Fitting an antibody to a charged, helical surface

Charged side chains are comfortable in water, so a binder that covers them has to replace the hydrogen bonds it takes away. That was the problem posed by this target, an NHLP leader peptide family natural product from Acidobacteriota, whose largely helical site mixed acidic and amide groups with small hydrophobic residues. All structures and effects on binding described here were computed, and none was measured.

The target sequence was: MVSERAFNEILLEILKDPDLKVVFEGNPRGFLRQRGIVVPDDVELRVHEDTARLRHIVIPYLEGPPPATVEELEERLARSASFA

The starting antibody Fv was: VH: QVQLTESGPGLVAPSQSLSITCTVSGFSLTDFGVHWVRQPPGKGLEWLVVIWTAGSAFYNSALKSRLSISKDNSKSQVFLKMNSLQTDDTAMYYCARIVRYGYWGQGTTLTVSS VL: DIELTQSPATLSVTPGDSVSLSCRASQSIKKLLHWYQQKSHESPRLLIKYGSELMSGIPSRFSGSGSGTDFTLSINSVETEDFGMYFCQQVYDLPLTFGGGTKLEIK

In silico complex, binder last:
């Protein structure tokens, strides 16, 4: 489980370093492993980069039936780890 | 106009330490990371370490216990240190910008000999 | 660490011949492979980036192909200035390893 702050520190580093971003985009699993973050082998990682004119909308994976209310959705999203 | 220039001691005795400096121009160390690569005489290229723009580093694991890298952004300088030198550390040492580009310094020769 | 295996180790040719140099990765590196030329007493010179993108100022007789694990540098009609060492490098994962090189020499 990776904290929001720990992941945001990684993002900040990537945003400041275009060459490091290439390495992360190429092999995110290896990149994260080097920082002590292990993603299970059966989880595929894909990196998508937003631009001023392109935004990626992520539909979350939630185990079990869909949430019945916005409040339930927000609670379930808050419990989700970034990945793994 | 991108230029990297290495400077170092040339000849060092075994068990001593290497300290070499990469001076860069034509770009800022706040925009690009710098890598060190070495090449023993007549042999291939061995990647050693990178220091990224934010100051984090990643070291070749075989050499990690002996290497350290740092930089001074305002002086446009990157510093490589290697401890406990042995004769098989004899090589040309390059600093480079190599992920999206292939800019290399001319290299500096280190000879480790008694 | 990702291992890059270059073959052949030495390639002896006559100017005018066309040649292909191989670089094989120990795992898929997508297209994140660079090709360098190194002449005696010189720094490496980037020829091809990302498998196939020819760098500005490099003659069009050089080309790169491949993806995944198998990559090829081709030189169409070798010139005398092309003799020297050729290295591949992956930029997929740290450490950014190099192949052992192929020496292109005059027959």

Numbering runs sequentially along each chain. Binder residues carry VH or VL, and unlabelled residues belong to the target. Each variant was built on the parent sequence, the best design up to that point, and compared with it.

1. We began with VH T53F/VH V99G/VL L32I. VH Thr53, in CDR-H2, hydrogen-bonded to Asp17 and the Lys16 backbone; VH Val99, in CDR-H3, rested on Asp19, Val22 and Val23; VL Leu32 grazed Gly26. The swaps were expected to lower affinity. The pose shifted, with VH Phe53 against Leu12, Glu13 and Lys16, and VL Ile32 against Val23 and Gly26. These and other new contacts apparently could not repay the lost threonine bonds and valine packing.

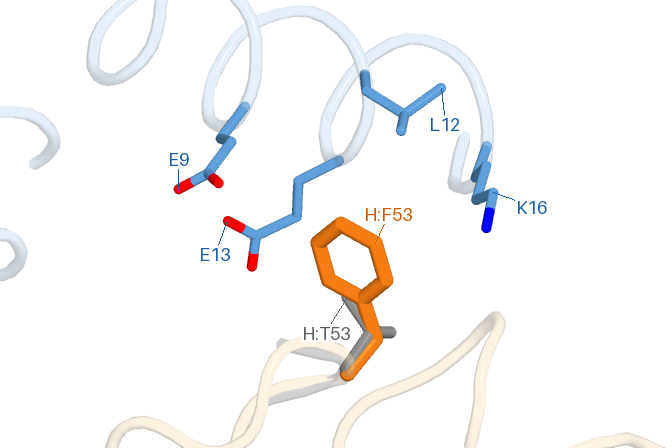
VH T53F near Glu9, Leu12, Glu13 and Lys16, with the old binder laid onto the new pose (old side chain gray, new orange, target residues blue). Here and below, any dashes link polar atoms that lie close in one sampled model; only those that persist from model to model count as bonds in the text.

2. VH G33T added a side chain in CDR-H1, where glycine just brushed Asp17. The variant behaved as a severely compromised binder in the prediction. No reliable pose emerged; perhaps a branched residue had no room there.

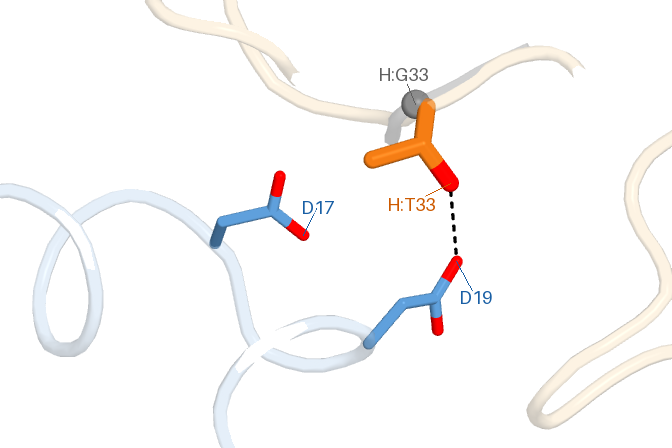
VH G33T beside Asp17 and Asp19.

3. VH T53N/VL D93N changed the threonine at Asp17 and a CDR-L3 aspartate that hydrogen-bonded to Asn27 and Gln34. Afterwards, the binder was predicted to bind far more loosely. Its placement was uncertain, but asparagine, though polar, may have failed to reproduce either set of bonds.

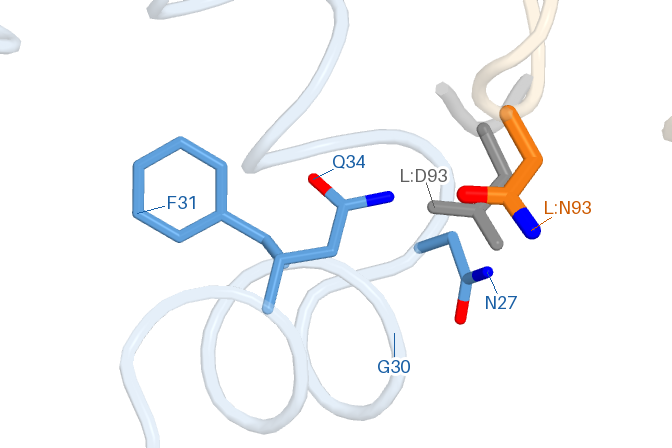
VL D93N with Asn27, Gly30, Phe31 and Gln34.

4. VH S56P/VL K30T replaced two hydrogen-bond donors, the serine facing Glu13 and the lysine reaching the Gly26 backbone. This was predicted to leave the binder much less able to bind. The complex could not be modelled convincingly, though proline has no donor and threonine lacks lysine's reach.

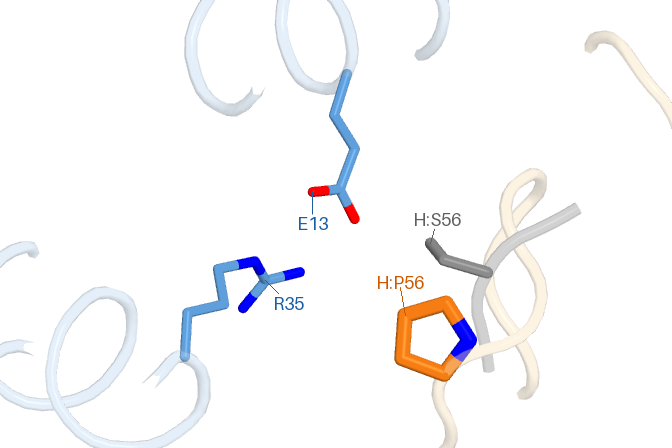
VH S56P with Glu13 and Arg35.

5. VH W52V/VH F58S shrank two aromatics, the tryptophan lying across Asp17, Asp19 and Leu20, and the phenylalanine against Gln34. Predicted engagement with the target faded sharply. There was no dependable pose, plausibly because so much packing surface had gone.

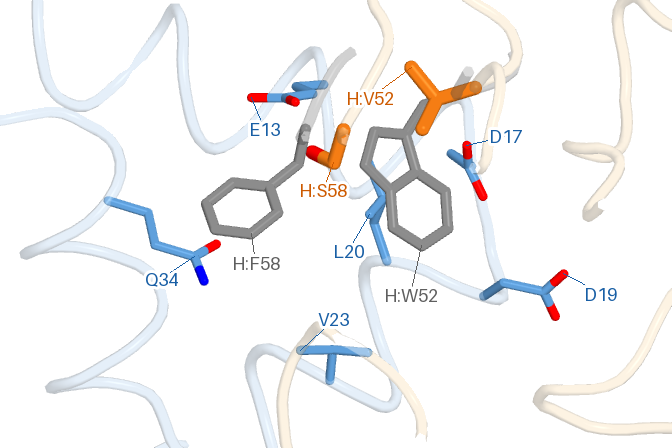
VH W52V/VH F58S with Glu13, Asp17, Asp19, Leu20, Val23 and Gln34.

6. VH T53I/VH V99P/VL Y92W altered the threonine at Asp17, the valine on Val22 and Val23, and a CDR-L3 tyrosine covering Gly26 and Asn27. The swaps were expected to reduce affinity. The geometry stayed unresolved; isoleucine's lack of a hydroxyl was one possible cause.

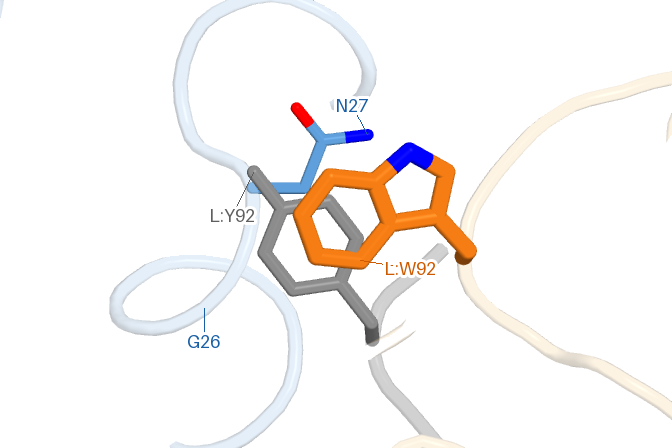
VL Y92W beside Gly26 and Asn27.

7. VH D31G/VH T53D removed an aspartate that scarcely reached Pro18 and again replaced the threonine bonded to Asp17. The variant was modelled as a badly compromised binder, without a trustworthy pose. A carboxylate beside Asp17 could have been repelled, although every swap at VH Thr53 came with other changes.

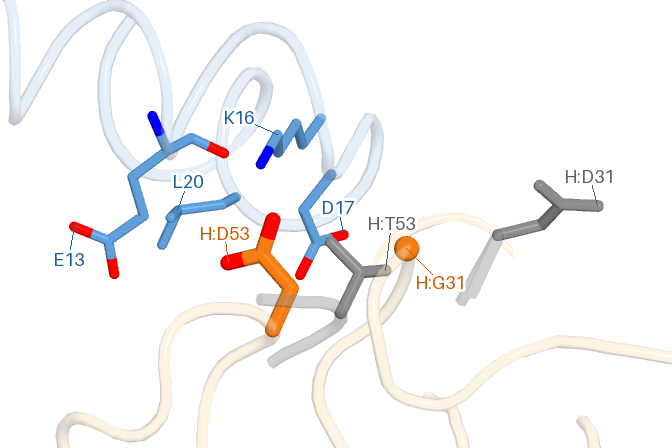
VH D31G/VH T53D with Glu13, Lys16, Asp17 and Leu20.

8. VL K30I/VL Y92L made two neighbours of Gly26 aliphatic, the lysine bonded to its backbone and the tyrosine lying over it. The binder was then expected to hold on far more loosely. No clear pose was found. Glycine leaves the backbone exposed, which may suit a donor and a flat ring better than branched hydrocarbons.

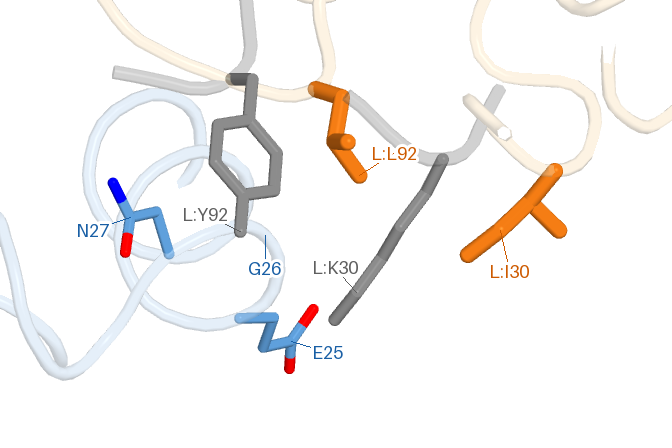
VL K30I/VL Y92L with Glu25, Gly26 and Asn27.

9. VH V99H/VL Y92K put polar groups in place of the valine on Val22 and Val23 and the ring on Gly26 and Asn27. The binder was predicted to be much less able to bind, and could not be placed reliably. Burying those groups may have been costly.

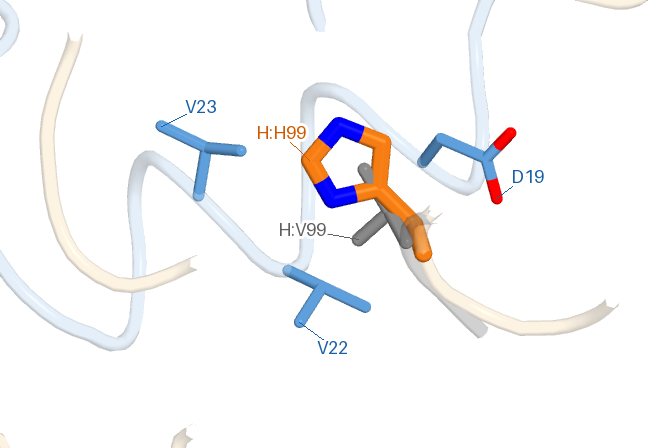
VH V99H with Asp19, Val22 and Val23.

10. In VH R100G/VL Y50M/VL V91R, the outgoing CDR-H3 arginine had a salt bridge and backbone hydrogen bond to Asp19, and leaned on Pro18 and Val22. The tyrosine and valine lightly touched Val22 and Val23, respectively. Computed engagement fell steeply. With no credible pose, we could only suspect the lost side-chain partner for Asp19 or the new charge near Val23.

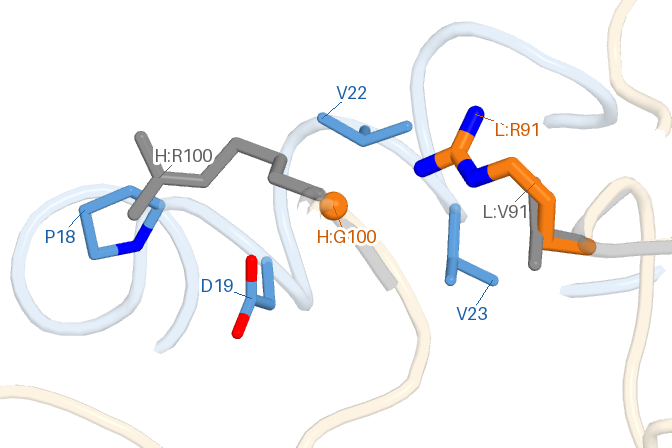
VH R100G/VL V91R with Pro18, Asp19, Val22 and Val23, the variant laid onto the earlier design's pose.

11. VH S56F changed only the serine bonded to Glu13. It was expected to lower affinity. The ring lay against Glu13 and Arg35, and some contacts formed elsewhere, but the serine's hydrogen bond vanished, as did those from VH Thr53 to Lys16, VL Lys30 to Gly26 and VL Asp93 to Gln34. This spot seemed to prefer a small donor to bulk.

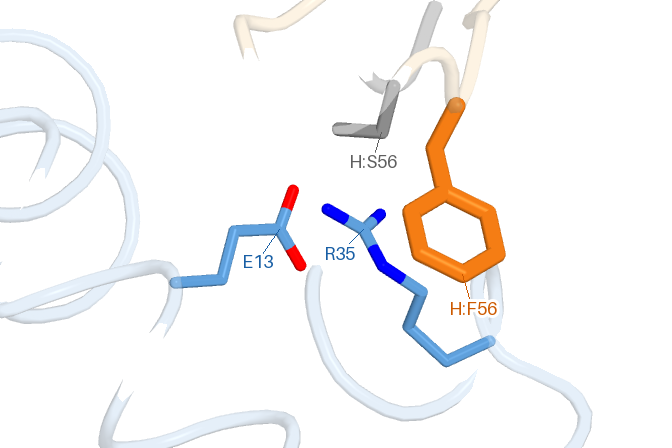
VH S56F with Glu13 and Arg35.

12. VH F32W enlarged a CDR-H1 ring that barely met Asp19. The variant behaved computationally much like the parent sequence and was not kept. Tryptophan settled on Pro18 and Asp19, perhaps offsetting the loss of the VH Arg100 salt bridge and the VL Asp93 bond to Gln34.

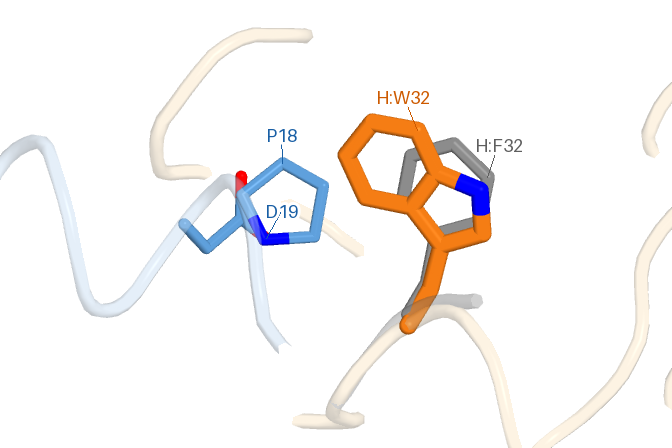
VH F32W beside Pro18 and Asp19.

13. VH F32Y/VL L32Y/VL D93E changed the marginal contacts with Asp19 and Gly26, along with the aspartate bonded to Asn27 and Gln34. After these swaps the binder was predicted to bind tighter, and this became the parent sequence. VL Tyr32 packed on Val22 and Gly26, VL Glu93 kept only the bond to Asn27, and VH Tyr32 still hardly touched Asp19. The added packing may have helped, but no swap was isolated.

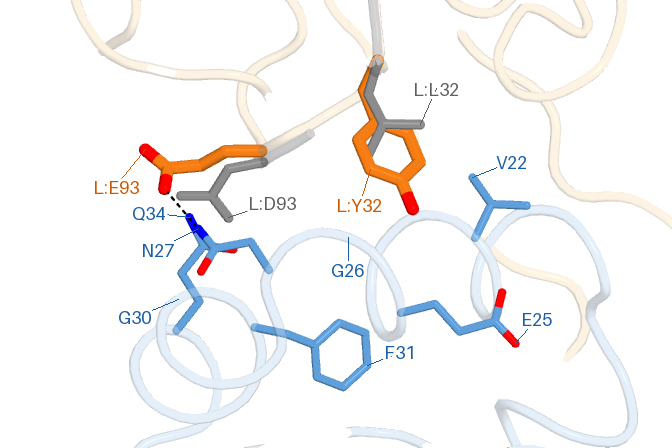
VL L32Y/VL D93E with Val22, Glu25, Gly26, Asn27, Gly30, Phe31 and Gln34.

14. VH R100S replaced the arginine that bridged to Asp19 and lay on Pro18 and Val22. It was predicted to leave the binder better able to bind, and was carried forward. Serine hydrogen-bonded to Asp19 through both side chain and backbone, while VH Tyr32 now packed on Pro18 and Asp19. A compact donor apparently satisfied the carboxylate and made room for the ring; the glycine tried earlier had no hydroxyl to offer.

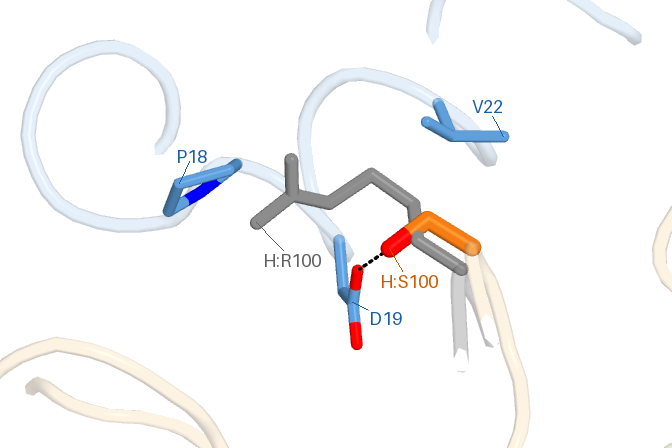
VH R100S with Pro18, Asp19 and Val22.

15. VL Y92F/VL L96F changed the tyrosine over Gly26 and Asn27 and a CDR-L3 leucine with no stable contact. Modelled engagement intensified, and both swaps joined the parent sequence. VL Phe92 kept the tyrosine's packing, and VL Phe96 reached Val23, as did VH Val99, though VL Tyr32 left Val22. Enclosing hydrophobic Val23 was a plausible source of the gain.

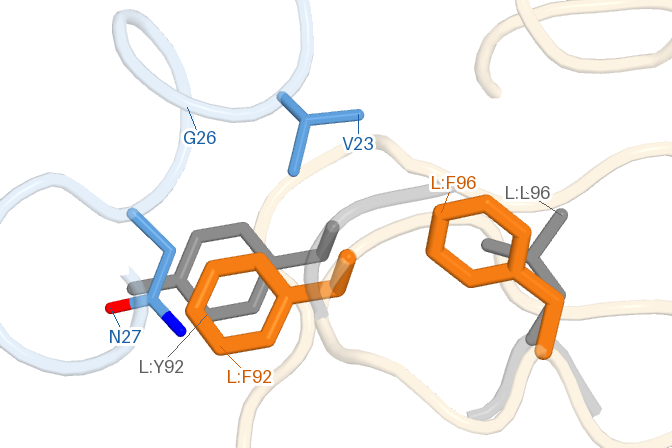
VL Y92F/VL L96F with Val23, Gly26 and Asn27.

16. VH Y32N/VH S56P/VL F96L removed the ring on Pro18 and Asp19, the serine bonded to Glu13, and the ring on Val23. The swaps were expected to lower affinity greatly. Asparagine only skimmed Asp17, Pro18 and Asp19, proline and leucine made no lasting contact, and VH Val99 lost Val23. The cost probably reflected these losses together.

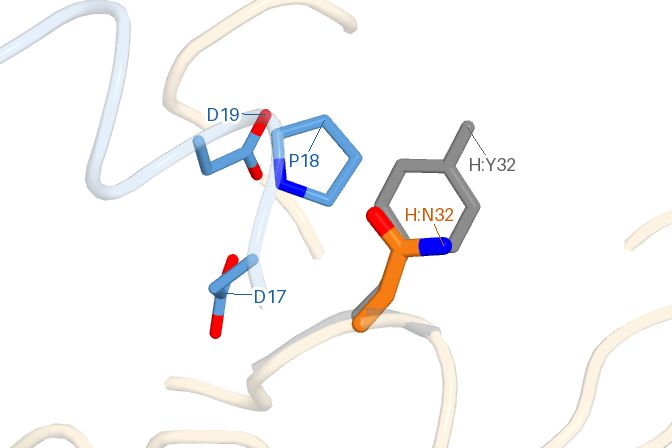
VH Y32N with Asp17, Pro18 and Asp19.

17. VL Y50K/VL L94K replaced a CDR-L2 tyrosine now resting on Val22 and a leucine whose backbone bonded to Gln34. The variant was modelled as a compromised binder and set aside. The backbone bond survived, but VL Lys50 barely reached Val22, suggesting that a flexible charge was a poor substitute for the ring.

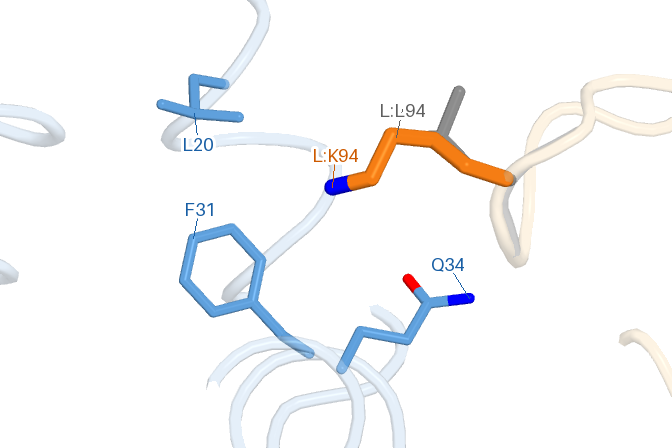
VL L94K with Leu20, Phe31 and Gln34.

The best design was variant 15, carrying VH F32Y/VH R100S and VL L32Y/VL Y92F/VL D93E/VL L96F. It was predicted to bind far better than the start, with a confidently modelled interface in which VL Glu93 also formed a salt bridge to Arg33.

Its sequence was: VH: QVQLTESGPGLVAPSQSLSITCTVSGFSLTDYGVHWVRQPPGKGLEWLVVIWTAGSAFYNSALKSRLSISKDNSKSQVFLKMNSLQTDDTAMYYCARIVSYGYWGQGTTLTVSS VL: DIELTQSPATLSVTPGDSVSLSCRASQSIKKYLHWYQQKSHESPRLLIKYGSELMSGIPSRFSGSGSGTDFTLSINSVETEDFGMYFCQQVFELPFTFGGGTKLEIK

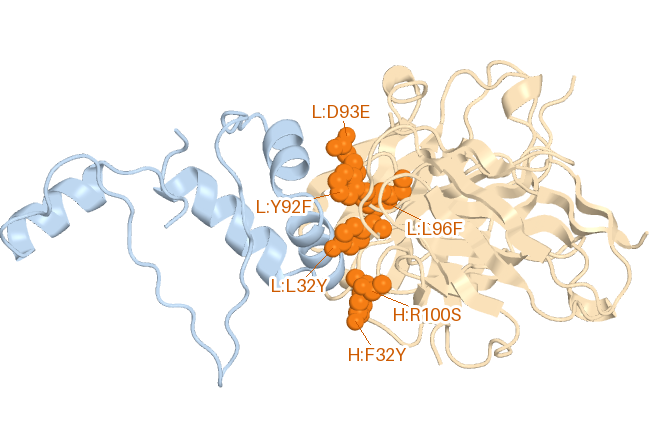
The final complex, with the target pale blue, the binder pale orange and side chains that differ from the start as orange spheres.

So what did this target want? At its acidic residues, the predictions favored small hydroxyl donors: VH Ser56 for Glu13, VH Thr53 for Asp17 and VH Ser100 for Asp19. Around these they favored aromatic cover, with VH Tyr32 on Pro18, VH Trp52 on Asp19 and Leu20, and VH Phe58 on Gln34. Val22 and Val23 suited hydrophobic packing from VH Val99, VL Tyr50 and VL Phe96. Gly26 took flat rings from VL Tyr32 and VL Phe92 and a backbone bond from VL Lys30, while VL Glu93 served Asn27 and Arg33, and the VL Leu94 backbone held Gln34.

The predictions disfavored enlarging VH Gly33 to threonine or VH Ser56 to phenylalanine. Less certainly, since those swaps came in groups, they argued against replacing VH Thr53, shrinking the aromatics, or bringing charge up to the target's two valines.